# Shaping a minibinder against a bacterial protein-tyrosine-phosphatase

Our target is a bacterial protein-tyrosine-phosphatase, an enzyme that removes phosphate from tyrosine.

Target sequence: MTEKKHRILFVCMGNICRSPTAEGLLIEKVNAENTSLKYEIDSCGTHDYHLGHPPDARSQEAAAQRGIDLSDLRSRKIRSSDFEYFDLILVMDNLNRENLMHLCPDDHKYKIKLMLDYLPGHSLDEVPDPYYGGDRGFEEVLDILEEAIEALYEDLC

We start from this 74-residue minibinder: NFEREFAMRLLEKKERQALAIIEGSPNAEEFRARLEALVEKYERLIEEQRESYEKIYFEIEEDFHEFAREVNAN

Folding the sequences together gives this model.
Amino acid sequence: MTEKKHRILFVCMGNICRSPTAEGLLIEKVNAENTSLKYEIDSCGTHDYHLGHPPDARSQEAAAQRGIDLSDLRSRKIRSSDFEYFDLILVMDNLNRENLMHLCPDDHKYKIKLMLDYLPGHSLDEVPDPYYGGDRGFEEVLDILEEAIEALYEDLC
Amino acid sequence: NFEREFAMRLLEKKERQALAIIEGSPNAEEFRARLEALVEKYERLIEEQRESYEKIYFEIEEDFHEFAREVNAN
């Protein structure tokens, strides 16, 4: 019998900054822990503005400085089949959640959670849009996602 | 209509994010006036136009990101 996998989907609006960064961070975490066979990890967007594009160059640069290679990731839009296929669907902000709750069948809505629900003591409750963070916006996103991904991984074990 | 309500909530969020970065600018009054004009533009487009809401969402994202870039540069 095959071992049960954790099927995890990260979601933001455009799938070029926050959600691919979260995907890359969890991939690196499971590889470092030698647990990759227990996980299936993907990301997508609520909209298709950038369909088929790699992550934003600034997100890629910030991740690369930490040894995380995002260059092979490509944006895609959420599909109706994703709600059944994935066990956990992690959205970056409340607008992402509202969009997915509108699309998601009722019996799968329990899978949708805010990424920062894994950091309940944090001053922020959403992963910020890096465009508004000035010089350090993309680094701040990396910082908060690293912390949230560590907490997520510990919870899944 | 979910799409119209979502467009308005997106616009409101972008306005709040923009106001937060304007507060640190030496040109805050000028940027606030420009922000008010930008919000009024999209309020009108959401209310009057029958165009695709996906196009409206995209244009909101692009214009507000450009605005944020300008504020952060000055």

The target's site consists mostly of loops, carrying M13, H47, Y49, D129, Y131 and Y132, while its helices contribute L95, E98 and H102. The binder meets it with helices 1 and 3. All structures and binding effects here are computed, not measured. Each step modifies the best design so far, our working design, and is compared with it.

## Step 1: E3N and Q17N

With E3N and Q17N, predicted affinity decreases sharply, and no reliable binding mode emerges. On helix 1, E3 has no steady partner, while Q17 rests against target Y132. We cannot tell which substitution is responsible, and keep neither.

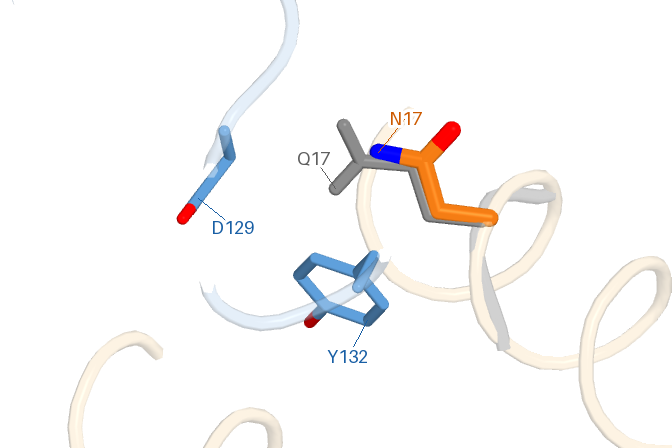
Q17N overlaid on the earlier pose near target D129 and Y132, with the old side chain gray, the new one orange and target residues blue. Only one of the repeated predictions is pictured each time, with dashes for its possible hydrogen bonds; the text counts only contacts that most of the models share.

## Step 2: F2M and E54D

F2M with E54D is computed to be unfavorable. Methionine still meets target H102, and position 54, on helix 3, no longer crowds the like charge of target D48. Losing the aromatic ring may outweigh that relief.

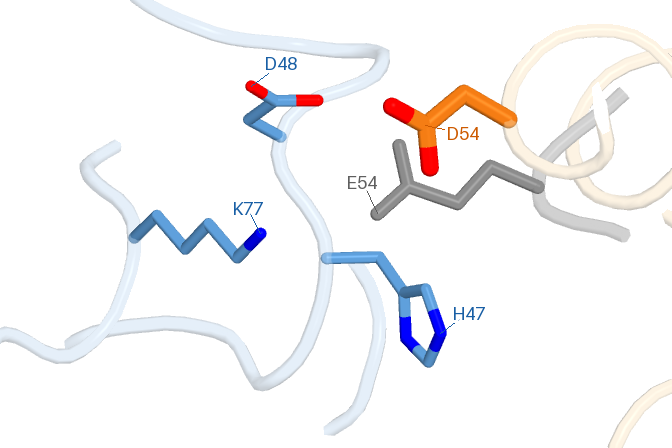
E54D beside target H47, D48 and K77.

## Step 3: K13N and K14H

Now take K13N and K14H: predicted affinity increases. Helix 1 gives up salt bridges from K13 to target D93 and E126, and from K14 to target D129. However, N13 still touches target L95, H14 adds a hydrogen bond to target Y132, and binder N72 gains one to the backbone of target Y131. Perhaps these bonds are worth more than salt bridges competing with water. Both substitutions enter the working design.

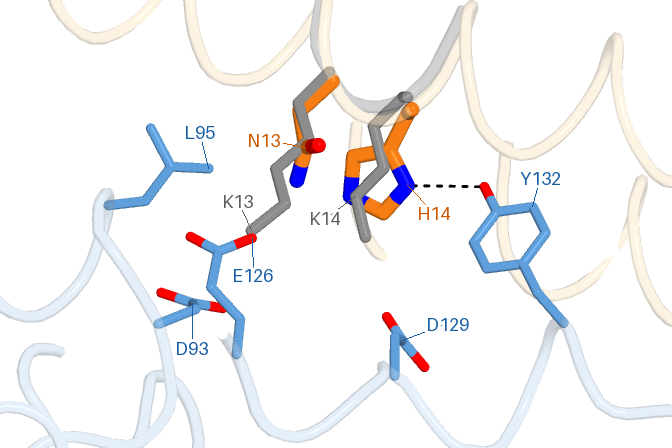
K13N and K14H with target D93, L95, E126, D129 and Y132.

## Step 4: Q17E, Y57T and F58I

Q17E, Y57T and F58I are strongly disfavored by the calculation, leaving the binder's placement uncertain. On helix 3, Y57 and F58 lie against target H47 and Y49, respectively. Smaller, branched side chains may cover those rings poorly.

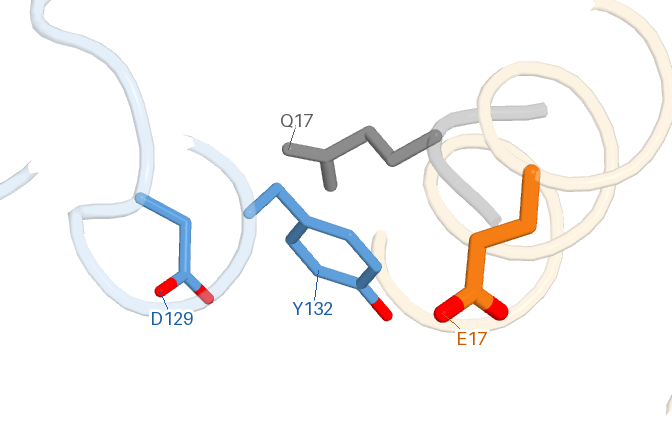
Q17E overlaid on the earlier pose, near target D129 and Y132.

## Step 5: F2L, F6W and E61R

Together, F2L, F6W and E61R are predicted to destabilize the complex greatly, with no dependable arrangement. Binder F6 nestles among target M13, H47, L95 and N99, where tryptophan may be too large, although the other substitutions also alter interface residues.

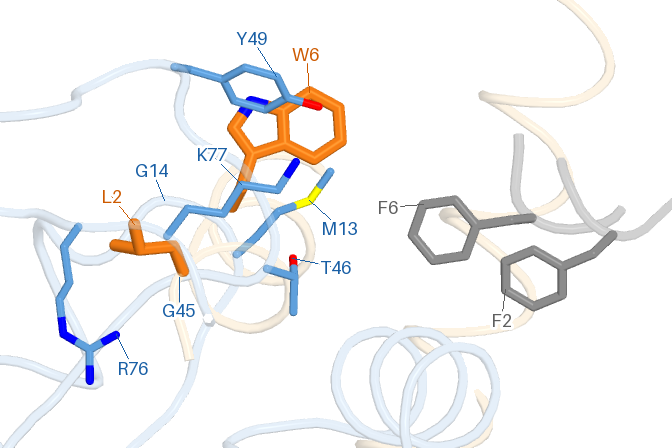
F6W and F2L overlaid on the earlier pose, with target M13, G14, G45, T46, Y49, R76 and K77.

## Step 6: E3Q, F6I and R9M

Predicted affinity decreases steeply with E3Q, F6I and R9M, and the docking becomes unclear. Plausible costs are losing the F6 ring and the charge that pairs binder R9 with target E98.

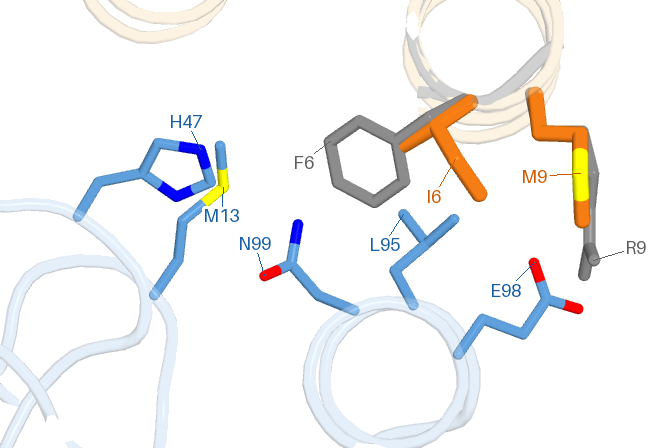
F6I and R9M overlaid on the earlier pose, among target M13, H47, L95, E98 and N99.

## Step 7: L10S, Q17R and R69Q

The calculation disfavors L10S, Q17R and R69Q. R17 gains salt bridges to target D93 and E126, and Q69 trades a nearby like charge, target R58, for contact with target Y131. But binder positions 6 and 10 both leave target M13, suggesting that the lost hydrophobic packing matters more.

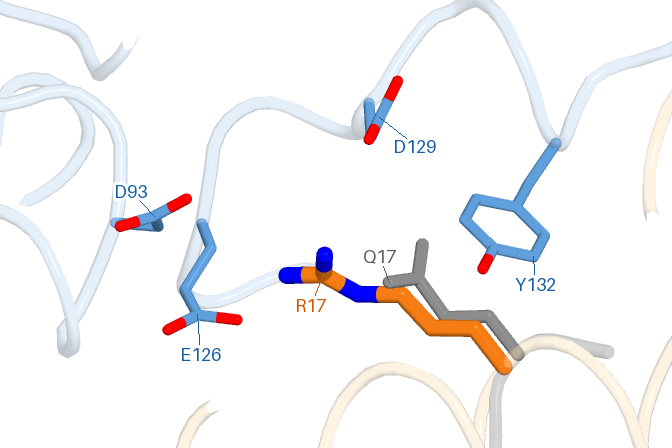
Q17R with target D93, E126, D129 and Y132.

## Step 8: R9Y, H14W and E62Q

R9Y, H14W and E62Q are computed to be highly unfavorable, yielding no trustworthy geometry. E62 only grazes target H50, so suspicion falls on disrupting R9's salt bridge to target E98 or H14's hydrogen bond to target Y132.

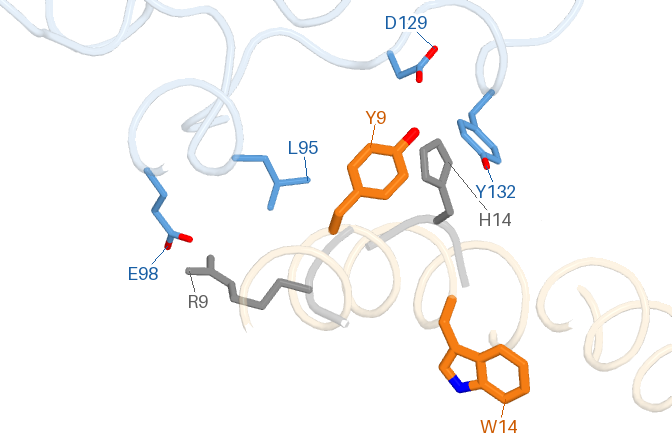
R9Y and H14W overlaid on the earlier pose, near target L95, E98, D129 and Y132.

## Step 9: F2V and F58M

With F2V and F58M, predicted affinity decreases. M58 preserves contact with target Y49, while V2 keeps target H102 but loses target E98. Valine may be too short to span both.

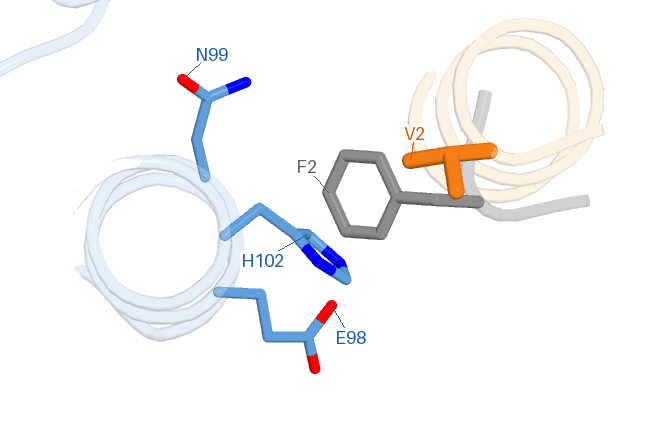
F2V beside target E98, N99 and H102.

## Step 10: E61K and E62D

E61K with E62D is predicted to destabilize the complex severely. Binder E61 touches target M13 near negatively charged target D129, so reversing its charge sounds attractive. Yet the binder cannot be placed reliably, and the contacts do not explain why.

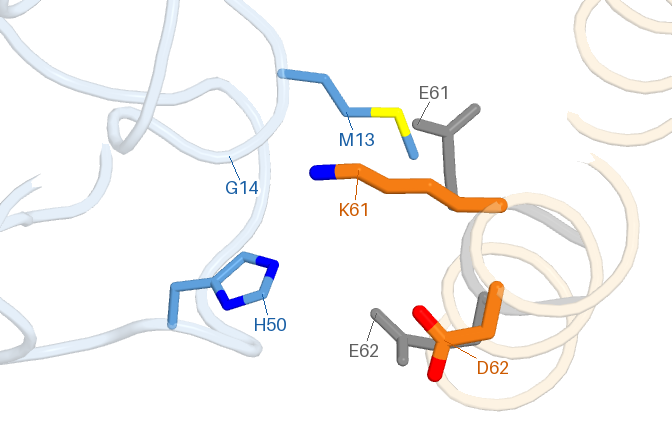
E61K and E62D with target M13, G14 and H50.

## Step 11: N13Y and H14F

The calculation heavily disfavors N13Y with H14F and finds no convincing fit. Phenylalanine cannot reproduce H14's hydrogen bond to target Y132, and tyrosine may be too bulky where N13 meets target L95.

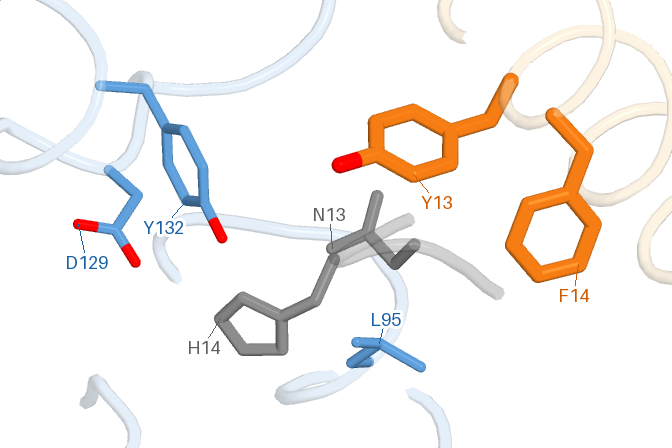
H14F and N13Y overlaid on the earlier pose, near target L95, D129 and Y132.

## Step 12: N13V and E61Y

N13V and E61Y leave predicted affinity essentially unchanged. V13 maintains contact with target L95, while position 61 sheds its charge and switches from target M13 to Y49. Gains and losses may cancel, and we retain the working design from step 3.

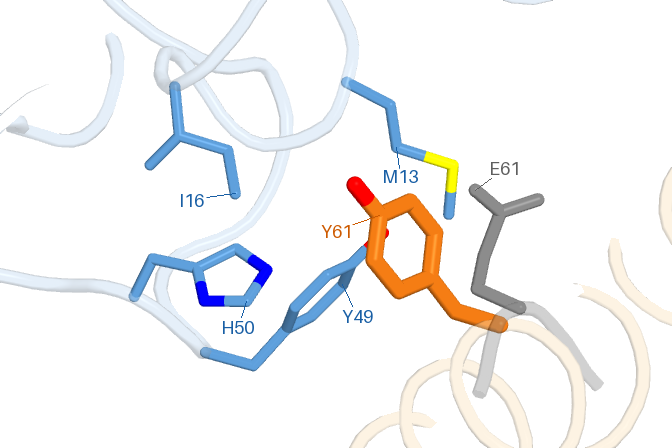
E61Y among target M13, I16, Y49 and H50.

## Step 13: Q17N and N72F

Q17N with N72F is predicted to stabilize the complex. At the end of helix 3, position 72 gives up its hydrogen bond to target Y131, keeps target G134 and lays its new ring against target Y132. N17 retains its own contact with that tyrosine, so the added aromatic packing is a plausible explanation. We carry both forward. Notice that Q17N also appears in step 1: a combination's outcome need not apply to each member.

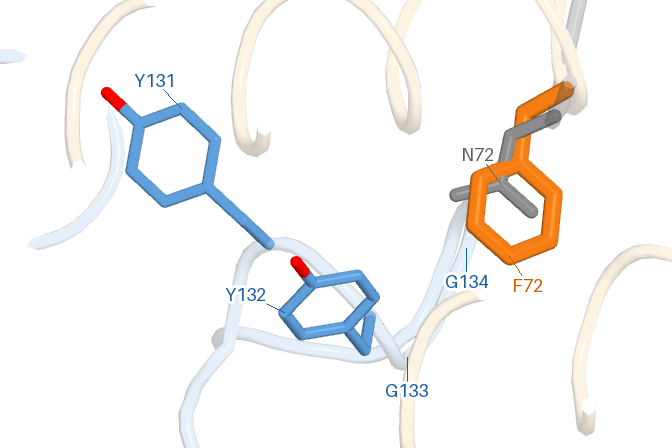
N72F beside target Y131, Y132, G133 and G134.

## Step 14: N13M and F72M

N13M and F72M are computed to be unfavorable. The methionine at binder position 13 still meets target L95, and M72 adds target G133 to Y132 and G134. Flexible chains may pay more to settle into place, but the contacts give no clear answer.

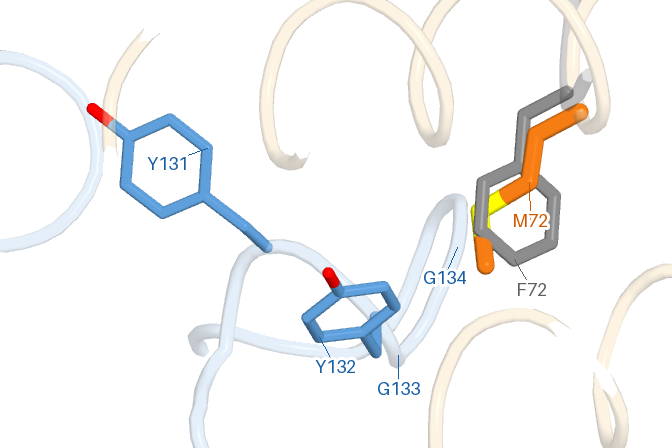
F72M beside target Y131, Y132, G133 and G134.

## Step 15: E59Q, E61V and R69E

On helix 3, E59Q, E61V and R69E are favored by the calculation. V61 keeps contact with target M13 while removing a negative charge near target D129. Position 69, without a steady partner in the working design, now forms a salt bridge with target R58 and leans on target Y131. Position 59 stays unengaged. Better charge matching probably helps, though no substitution is isolated. All three join the working design.

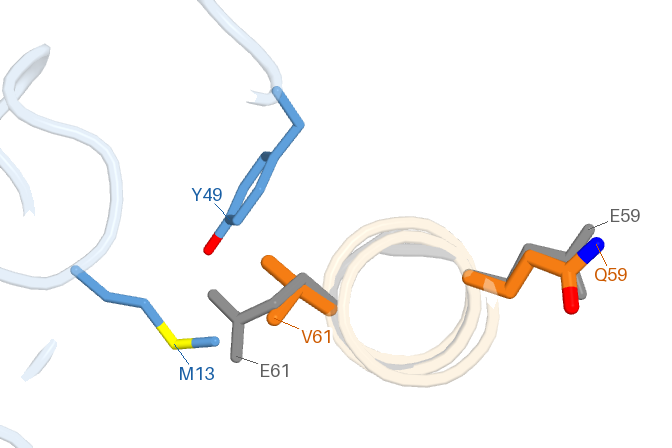
E61V and E59Q with target M13 and Y49.

## Step 16: F2L and F58A

Predicted affinity decreases greatly with F2L and F58A, leaving no well-defined complex. We remove rings that cover target E98, H102 and Y49, plausibly loosening both helices at once.

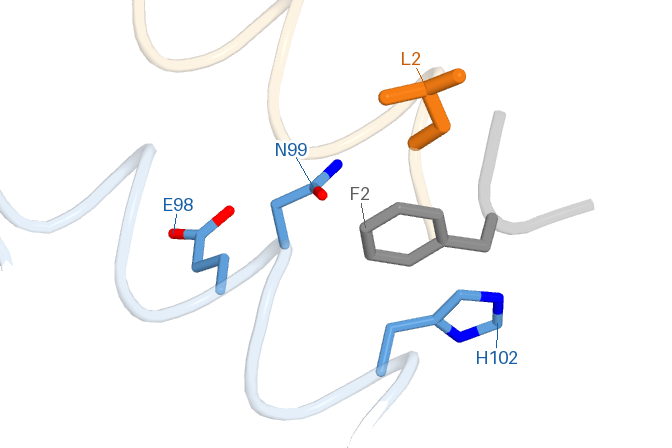
F2L overlaid on the earlier pose, near target E98, N99 and H102.

## Step 17: F2A and H14F

F2A with H14F is computed to be very unfavorable, and the binder's orientation is unresolved. Alanine offers little surface to target E98 and H102, while phenylalanine again cannot hydrogen-bond to target Y132. Either loss could matter.

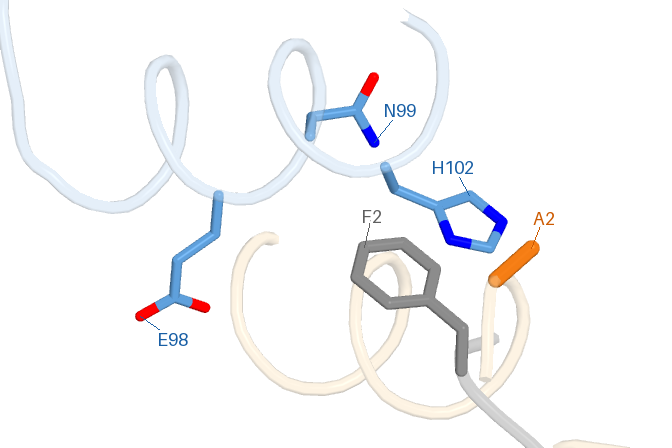
F2A overlaid on the earlier pose, near target E98, N99 and H102.

## Step 18: L10M, N13R and F64D

L10M, N13R and F64D are strongly disfavored by the calculation, with no credible placement. L10 and N13 touch target M13 and L95, respectively. F64 merely brushes target Y132, but a charge there might disturb the binder's own packing.

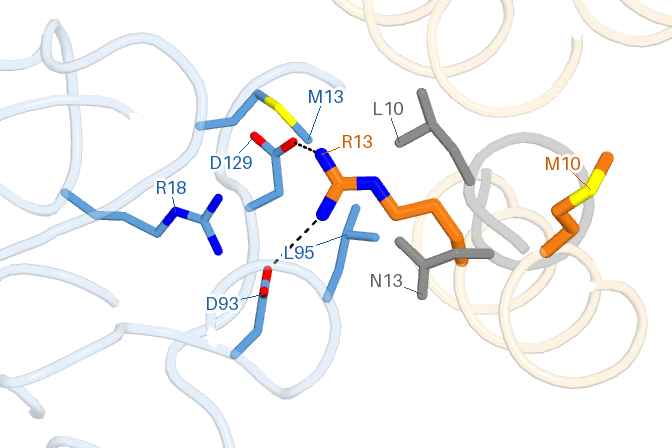
N13R and L10M with target M13, R18, D93, L95 and D129.

## Step 19: F2H and L10Y

F2H and L10Y are predicted to destabilize the complex severely, leaving its structure in doubt. Histidine makes the contact with target E98 and H102 more polar, and tyrosine may crowd target M13 where leucine fits.

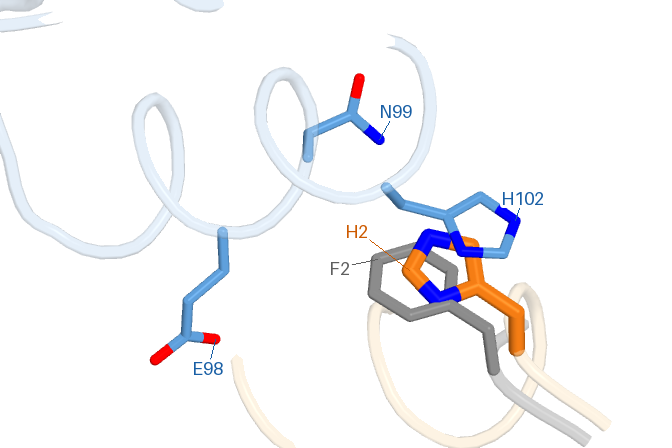
F2H overlaid on the earlier pose, near target E98, N99 and H102.

## What this target wants from a binder

The best design overall comes from step 15: NFEREFAMRLLENHERNALAIIEGSPNAEEFRARLEALVEKYERLIEEQRESYEKIYFQIVEDFHEFAEEVFAN

It carries K13N, K14H, Q17N, E59Q, E61V, R69E and N72F. Its interface is confidently modelled, and its predicted affinity is far above the starting design's.

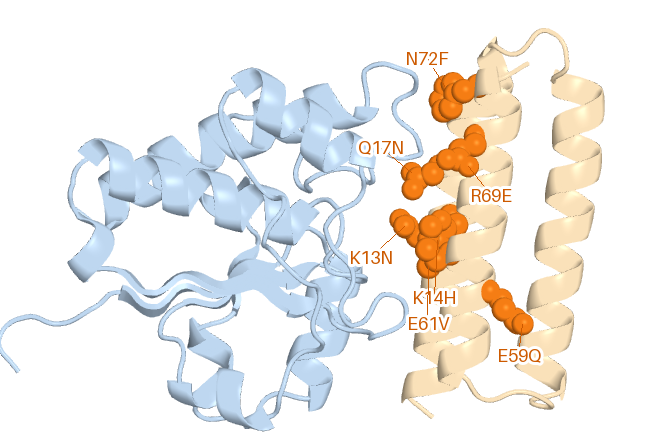
The final complex, with the target pale blue, the binder pale orange and side chains differing from the start as orange spheres.

On helix 1, the predictions favor phenylalanine at position 2 against target E98 and H102, another at 6 against target H47 and L95, leucine at 10 on target M13, and arginine at 9 paired with target E98. On helix 3, they favor aromatics at 57 and 58 facing target H47 and Y49, a neutral hydrophobic residue at 61, and glutamate at 69 opposite target R58.

Around target Y132, they favor polar H14 and N17 alongside hydrophobic I21, A68 and F72. Binder H65, never varied, also sits there and hydrogen-bonds to target D129.

The predictions argue against shrinking the interface aromatics, replacing H14 with larger rings, or placing long side chains at 13 or positive charge at 61. Because every step combines substitutions, each of these preferences remains an inference.